# Tuning a minibinder against a HigA family antitoxin

The target, a bacterial HigA family addiction module antitoxin, or possibly one domain of it: MRISQYQLAKAINVPARRINEIVHGKRAVTPDTGLRLSRYFGLSERFWLNLQMQYDLEVTKDSLQERLDSEVKPLSCHHSKWI

The starting binder, 71 residues long: PPSFDEIIERARRERSLRALRKGVYLYLRERAGALSADELVRIGEAAREIKRSLGLPPNGASPQDDMDFAQ

A model of the two together, with the target as the first chain:
């Protein structure tokens, strides 16, 4: 099935600009939009948010992974300072 | 790397929401997060069809959906 960005936006009752930005990767799927999409397609309420979260997590890991050790110490490393 | 059509067809053939979500995730990595409106619709329809074929309810939380990220 082919559907325009405008038709999808009307089907889930959101501004067309929101769909346009999501389609172009400029906007994350929010809980509001995710719930609307899930209701429209008959999916679990978390389906779209889980997809968005997995994508965001892996992209963030690609850019941050090398700096984590230097910027953030595990709580176990802070234990003596907090007590 | 599989095309979008191959991702959809494999997930339908396997009756697997996990395969659908993983395939779409890998596809998004190749496209910097961009999907067309048509692709969004096709993902949603495929997921609905897979849920129906598995006897899962069309709405509400699914343990399969939730557990896909735990693995």
């Amino acid at each position: 099935m082919r559907i325009s960005q405008y038709q999808l936006a009307k089907a889930i009752n959101v501004p067309a600009r929101r769909i346009n930005e999501i389609v172009h990767g400029k906007r994350a799927v929010t809980p509001d939009t995710g719930l609307r999409l899930s209701r429209y397609f008959g999916l679990s309420e978390r389906f779209w948010l889980n997809l968005q979260m997995q994508y965001d997590l892996e992209v963030t890991k690609d850019s941050l992974q090398e700096r984590l050790d230097s910027e953030v110490k595990p709580l176990s490393c802070h234990h003596s300072k907090w007590i | 790397p599989p095309s979008f059509d191959e991702i959809i067809e494999r997930a339908r053939r396997e009756r697997s929401l996990r395969a659908l979500r993983k395939g779409v995730y890998l596809y998004l990595r190749e496209r910097a997060g961009a999907l067309s409106a048509d692709e969004l619709v096709r993902i949603g329809e495929a997921a609905r069809e897979i849920k129906r074929s598995l006897g899962l309810p069309p709405n509400g939380a699914s343990p399969q959906d939730d557990m896909d990220f735990a693995q």

Binder helix 2 lay along a target helix bearing Phe47, Leu51, Tyr55 and the acidic Glu58 and Asp62. Helix 3 covered the target's N-terminal residues and a hydrophobic patch around its Phe41, Leu43 and Trp48, while the binder's tail ran past target Ser44 and Arg46.

All structures and binding effects here came from computation, not experiment. Every swap was made in the binder, and each variant was compared with its parent, the best design so far.

## 1. p.Tyr25Leu and p.Leu28Met

In binder helix 2, Tyr25 lay against target Gln54, Tyr55 and Glu58, and Leu28 against target Tyr55. Upon these swaps, the complex was predicted to form more readily, and this variant became the parent.

Both new side chains reached target Leu51, and binder Arg29 gained a salt bridge to target Glu58, although binder Arg21 left target Phe47. Better hydrophobic coverage may explain the pair's gain.

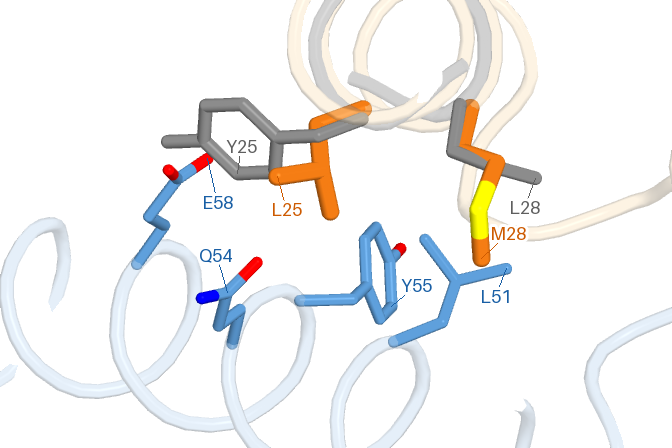
The swaps p.Tyr25Leu and p.Leu28Met, with old side chains gray, new ones orange, and target Leu51, Gln54, Tyr55 and Glu58 blue. The close-ups each come from a single predicted structure, whose polar contacts are dashed; only those that persist from model to model count as bonds in the text.

## 2. p.Arg21Glu and p.Ala47Leu

Binder Arg21, in helix 2, hydrogen-bonded to target Gln54, while Ala47, in helix 3, sat against target Leu43 and Phe47. When it came to this pair, predicted binding got far worse.

No reliable bound arrangement emerged. Leucine may have crowded a tight space, or the charge reversal may have been costly.

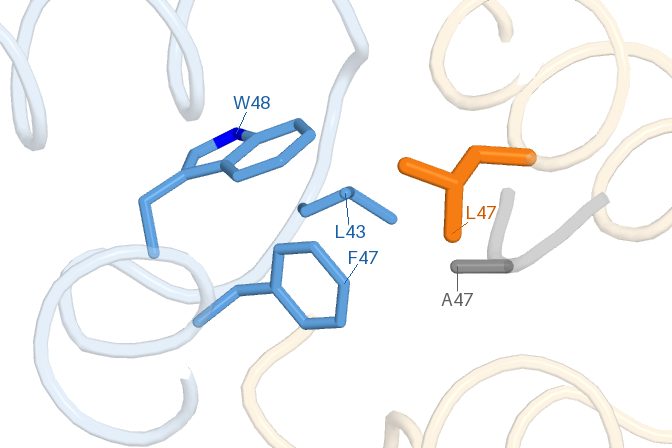
The swap p.Ala47Leu near target Leu43, Phe47 and Trp48.

## 3. p.Ala32Val and p.Phe69Glu

In the binder's loops, the backbones of Ala32 and Phe69 hydrogen-bonded to target Tyr55 and Gln54, respectively. Phe69 also touched target Phe47 and Asn50. Predicted binding with these swaps stayed about level, so the parent was kept.

Val32 only grazed target Tyr55, while Glu69 touched target Phe47 and hydrogen-bonded to target Ser44. Gains and losses perhaps cancelled.

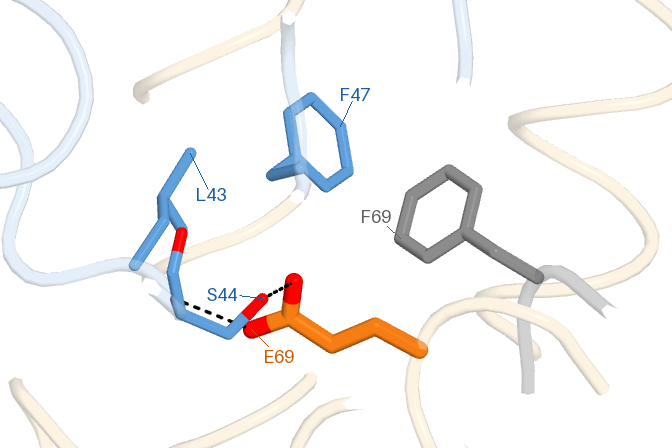
The swap p.Phe69Glu near target Leu43, Ser44 and Phe47, with the old binder overlaid on the new pose.

## 4. p.Arg29His and p.Leu35Asn

Binder Arg29, in helix 2, rested on target Tyr55 and formed salt bridges with target Glu58 and Asp62. Binder loop residue Leu35 shared a backbone hydrogen bond with target Val23. Upon these swaps, the modelled complex formed less readily.

Asn35 kept that bond, but His29 managed only a hydrogen bond to target Asp62. Short, mostly neutral histidine probably suited the acidic patch less well.

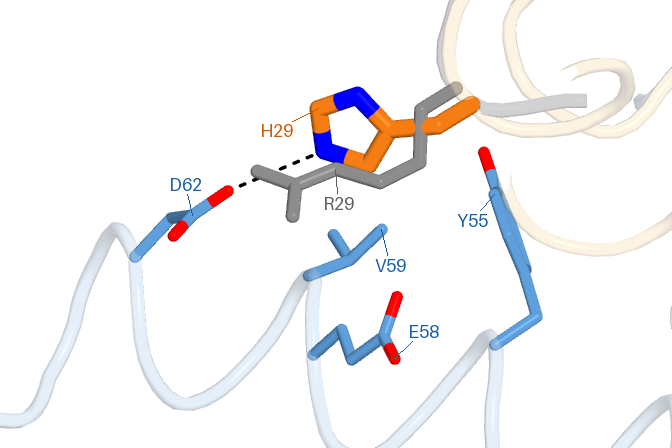
The swap p.Arg29His near target Tyr55, Glu58 and Asp62.

## 5. p.Leu40Asn and p.Val41Met

In binder helix 3, Leu40 met target Trp48, and Val41 met target Ile3 and Phe41. With this pair, computed binding got worse.

Met41 kept those partners and added target Tyr40, whereas Asn40 made little contact. A polar amide in a hydrophobic patch was the likelier cause, though it was not tested alone.

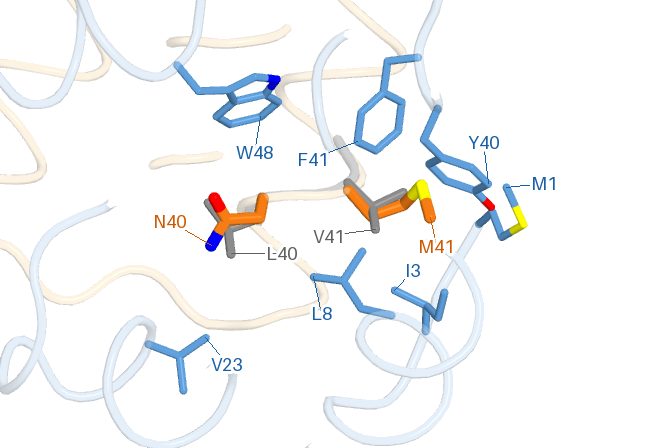
The swaps p.Leu40Asn and p.Val41Met near target Ile3, Tyr40, Phe41 and Trp48.

## 6. p.Asp38Asn and p.Phe69Tyr

Binder Asp38, in helix 3, touched target Arg2, and the tail's Phe69 met target Phe47, Asn50 and Gln54. What these swaps did to predicted binding was leave it about the same, and neither was kept.

Asn38 added a hydrogen bond to the backbone of target Ile3. Tyr69 bonded to target Asn50 but lost its other partners. Exposed hydrogen bonds often merely replace bonds to water, which may have applied here.

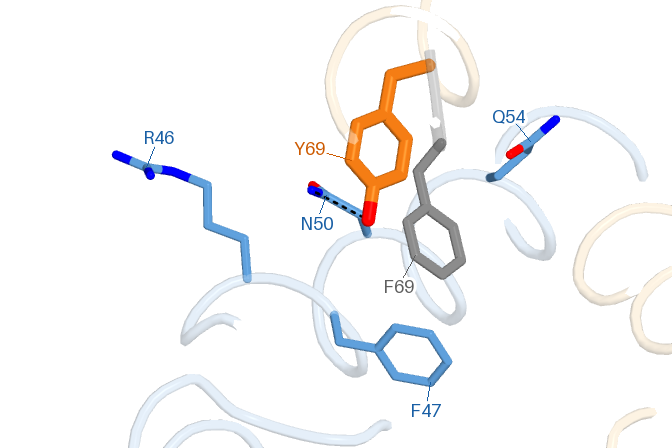
The swap p.Phe69Tyr near target Arg46, Phe47, Asn50 and Gln54.

## 7. p.Ser36Gly and p.Phe69Tyr

Binder loop residue Ser36 only brushed target Val23, and Phe69 again started against target Phe47, Asn50 and Gln54. Upon these swaps, the complex was predicted to form about as readily, and the parent remained.

Gly36 stayed peripheral, Tyr69 lay on target Phe47 and Asn50, and binder Arg29 lost its salt bridge to target Glu58. Three level results suggested that binder position 69 was tolerant.

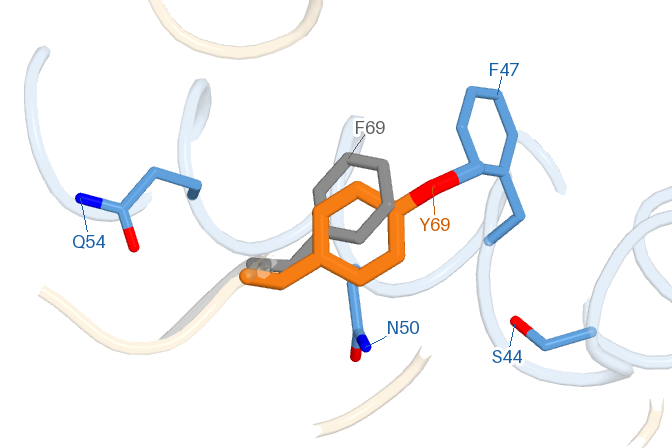
The swap p.Phe69Tyr near target Ser44, Phe47, Asn50 and Gln54.

## 8. p.Arg29Gln and p.Ala37Tyr

Binder Arg29 paired with target Glu58 and Asp62, while Ala37, at the start of helix 3, touched target Gln5. When it came to these swaps, expected binding got much worse.

The binder could not be placed with confidence, so contacts offered no explanation. Lost charge, added bulk or both may have been responsible.

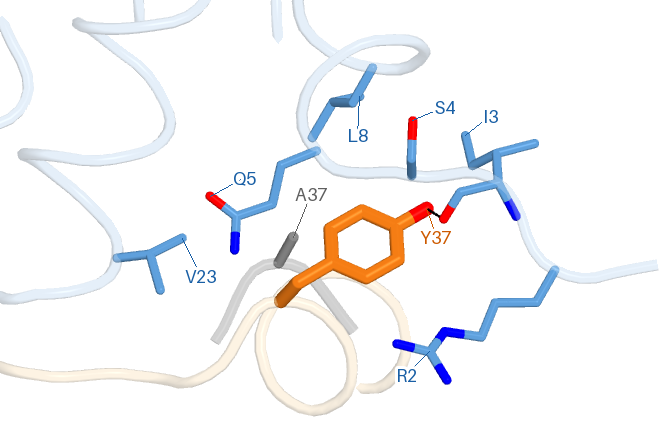
The swap p.Ala37Tyr near target Ile3, Ser4, Gln5 and Val23.

## 9. p.Ala37Lys and p.Ala70Gly

Binder Ala37 rested on target Gln5, and the tail's Ala70 scarcely reached target Gln54. Predicted binding with these swaps went down.

Lys37 spread over target Ile3, Ser4 and Gln5, bonding to the Ile3 backbone, while binder Asp38 left target Arg2. Gly70 remained marginal. Positive charge near target Arg2, or a looser tail, may have outweighed the added contact.

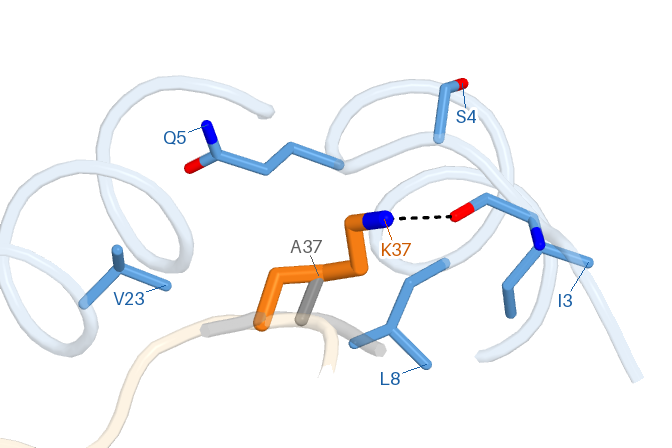
The swap p.Ala37Lys near target Ile3, Ser4 and Gln5.

## 10. p.Arg29Leu and p.Gly33Tyr

Binder Arg29 engaged target Tyr55, Glu58 and Asp62, and the backbone of loop residue Gly33 hydrogen-bonded to that same tyrosine. Upon these swaps, the computed complex formed less readily.

Leu29 touched target Tyr55 and Glu58 but could form no salt bridges. Tyr33 added a hydrogen bond to target Gln52, yet binder Leu25 and Leu40 lost target Leu51 and Trp48, respectively. Both lost charge and disturbed packing plausibly contributed.

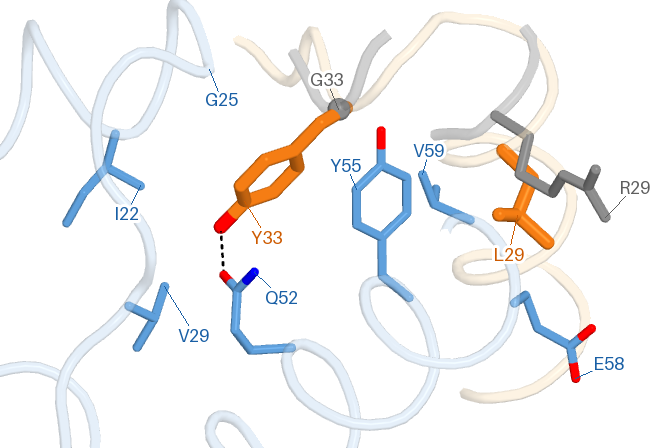
The swaps p.Arg29Leu and p.Gly33Tyr near target Gln52, Tyr55 and Glu58.

## 11. p.Ala37Leu and p.Lys51Arg

At opposite ends of binder helix 3, Ala37 touched target Gln5, and Lys51 skimmed the target loop from Gly42 to Ser44. With this pair, predicted binding got better, and both swaps were carried forward.

Leu37 covered target Ser4 and Gln5. Arg51 lay on target Leu43 and hydrogen-bonded to the backbone of target Gly42, while binder Asn59 gained bonds to the backbones of target Ser38 and Gly42. The helix may have been better anchored at both ends.

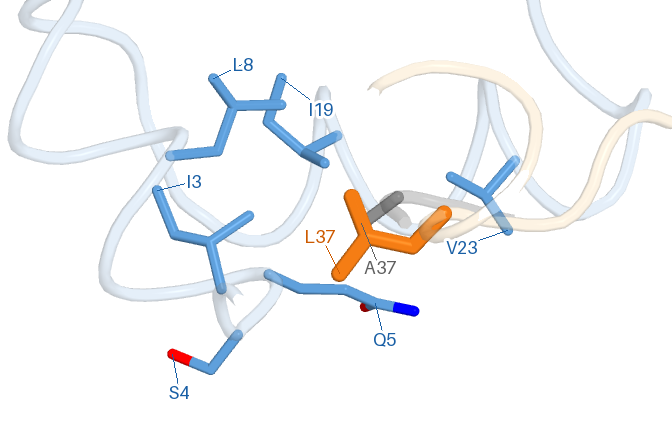
The swap p.Ala37Leu near target Ser4, Gln5 and Leu8.

## 12. p.Met28Leu and p.Gly33Trp

Binder Met28 covered target Leu51 and Tyr55, and the Gly33 backbone bonded to the latter. Predicted binding with these swaps fell.

Leu28 kept the same partners, and Trp33 reached target Ile22, Gly25, Leu51 and Gln52. However, binder Ala32, Arg51 and Asn59 lost hydrogen bonds. The large ring may have shifted the binder, although losing methionine could also have mattered.

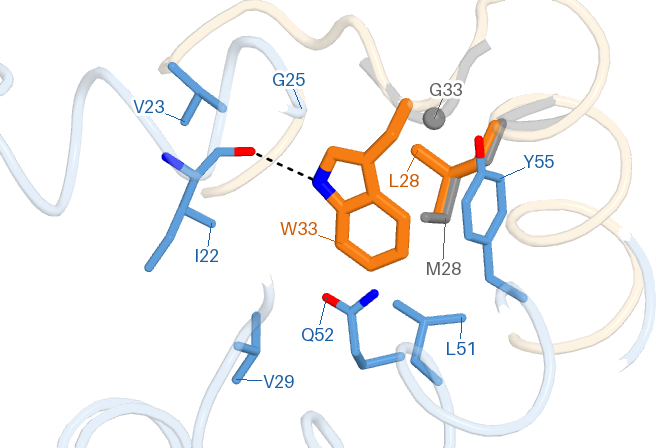
The swaps p.Met28Leu and p.Gly33Trp near target Ile22, Gly25, Leu51 and Tyr55.

## 13. p.Leu17Ala and p.Ser62Asp

Neither Leu17, in binder helix 2, nor Ser62, in the tail, touched the target consistently. Upon these swaps, the complex was predicted to form more readily, giving a new parent.

Ala17 just reached target Phe47, and binder Asp62 just reached target Ser44. Binder Arg48 settled against target Gly42, but binder Arg51 and Asp65 lost hydrogen bonds. These contacts did not clearly explain the gain.

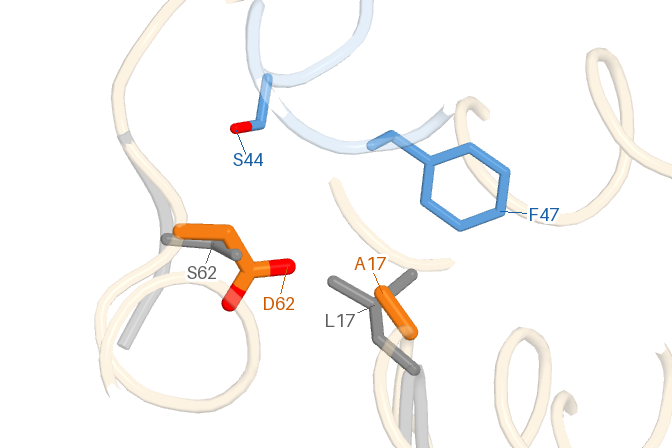
The swaps p.Leu17Ala and p.Ser62Asp near target Phe47 and Ser44.

## 14. p.Leu25Glu and p.Gln64Glu

Binder Leu25 lay on target Gln54 and Tyr55, while the tail's Gln64 had no lasting partner. When it came to this pair, modelled binding got better, and the variant became the parent.

Glu25 added contact with target Glu58, despite their like charges, and Glu64 stayed free. Binder Arg21 regained target Phe47, and binder Asp65 engaged target Ser44 and Arg46. The benefit may therefore have been indirect.

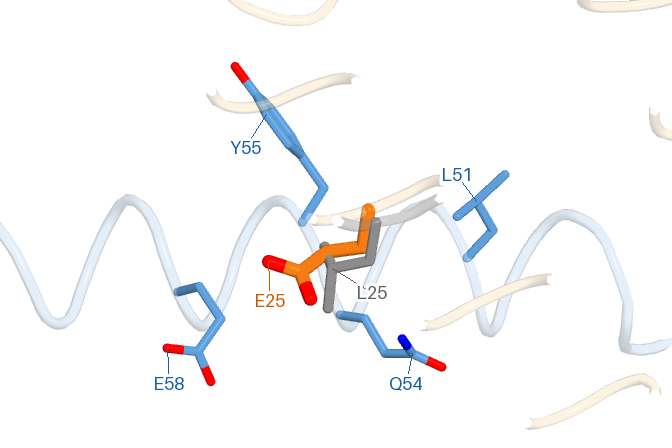
The swap p.Leu25Glu near target Gln54, Tyr55 and Glu58.

## 15. p.Ala17Leu and p.Glu45Asn

Binder Ala17 now rested on target Phe47, and Glu45, in helix 3, touched target Met1 and hydrogen-bonded to its backbone. What happened to predicted binding with these swaps was that it went down.

Leu17 found no stable partner, and Asn45 only grazed target Phe41. Asparagine was probably too short to reach the target's N-terminus, and alanine may have fitted better at binder position 17.

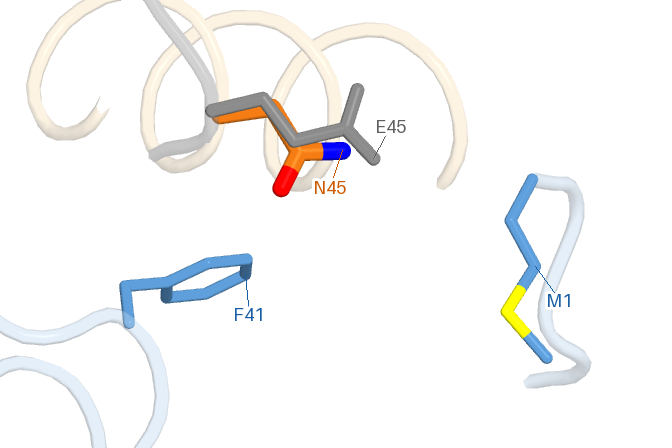
The swap p.Glu45Asn near target Met1 and Phe41.

## 16. p.Arg21Lys and p.Glu25Arg

Binder Arg21 stretched across target Phe47, Asn50 and Leu51, and Glu25 across target Gln54, Tyr55 and Glu58. Upon these swaps, the modelled complex formed less readily.

Arg25 made a salt bridge to target Glu58, but binder Arg29 lost contact there. Lys21 missed target Asn50, and binder Met28 left target Leu51. The new ion pair apparently did not repay the lost packing.

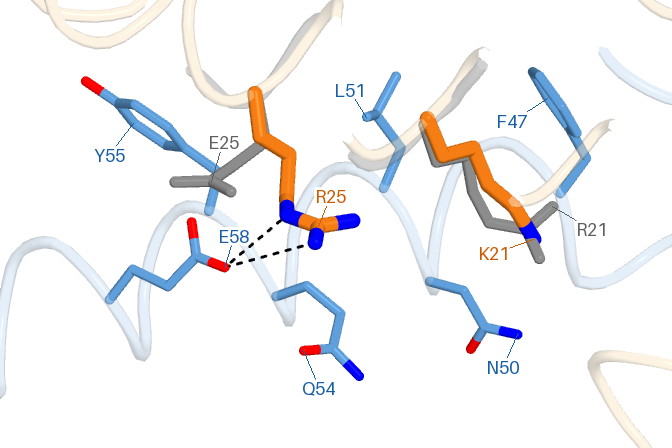
The swaps p.Arg21Lys and p.Glu25Arg near target Phe47, Asn50, Leu51 and Glu58.

## 17. p.Leu37Tyr and p.Val41Ala

Binder Leu37 covered target Ser4 and Gln5, and Val41 met target Ile3 and Phe41. With this pair, expected binding got worse.

Tyr37 hydrogen-bonded to target Gln5 and Asn20, but neither Ala41 nor binder Leu40 retained contact with target Phe41. Uncovering that ring may have cost more than the polar contacts returned.

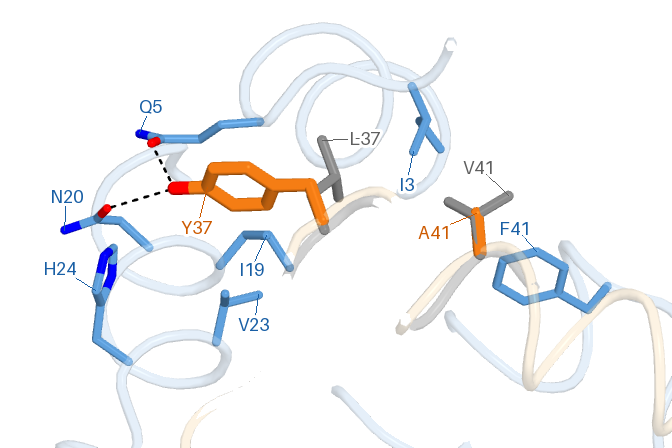
The swaps p.Leu37Tyr and p.Val41Ala near target Ile3, Gln5, Asn20 and Phe41.

## 18. p.Ala17His and p.Leu35Tyr

Binder Ala17 sat on target Phe47, and Leu35 paired its backbone with that of target Val23. Predicted binding with these swaps went down sharply.

His17 and Tyr35 hardly met the target, and the backbone bond disappeared. Binder Met28 and Pro58 also lost target Leu51 and Gly42, respectively, suggesting that one or both rings disturbed the binder's seating.

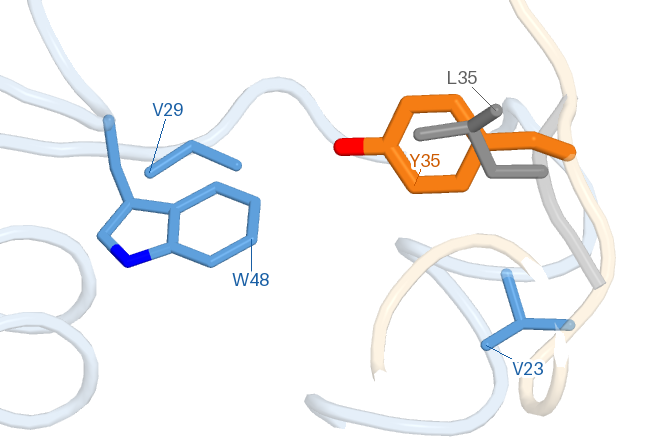
The swap p.Leu35Tyr near target Val23, Val29 and Trp48.

## The final design and what the target wants

Variant 14 was the best overall: PPSFDEIIERARRERSARALRKGVELYMRERAGALSLDELVRIGEAAREIRRSLGLPPNGADPEDDMDFAQ

Relative to the start, it carried p.Leu17Ala, p.Tyr25Glu, p.Leu28Met, p.Ala37Leu, p.Lys51Arg, p.Ser62Asp and p.Gln64Glu. Its predicted binding was far better, and its interface was modelled with confidence.

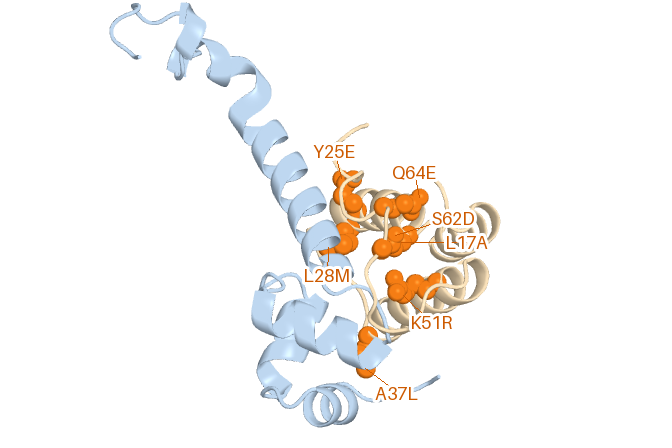
The final complex, with the target pale blue, the binder pale orange and side chains that differ from the start as orange spheres.

The predictions favored a largely hydrophobic core: binder Val24 and Met28 on target Leu51, and binder Leu40, Val41, Ile43 and Ala47 over the patch formed by target Phe41, Leu43, Phe47 and Trp48. They also favored small binder residues at 17 and 33, leucine at 37, and the loop backbone bonds from binder Gly33 and Leu35 to target Tyr55 and Val23.

Around this core, they favored long charged side chains on the binder: Arg21 across target Phe47, Arg29 toward target Glu58 and Asp62, Glu45 at target Met1, and Arg51 at target Leu43. Glutamate at binder position 25 and an acidic tail near target Ser44 and Arg46 accompanied gains, while binder position 69 tolerated change.

The predictions argued against removing the binder's charge at 29, making 40 polar, shrinking 41, enlarging 47, or placing rings at 17, 33, 35 or 37, even where new contacts appeared. Because the swaps came in pairs, each single-position preference remains an inference.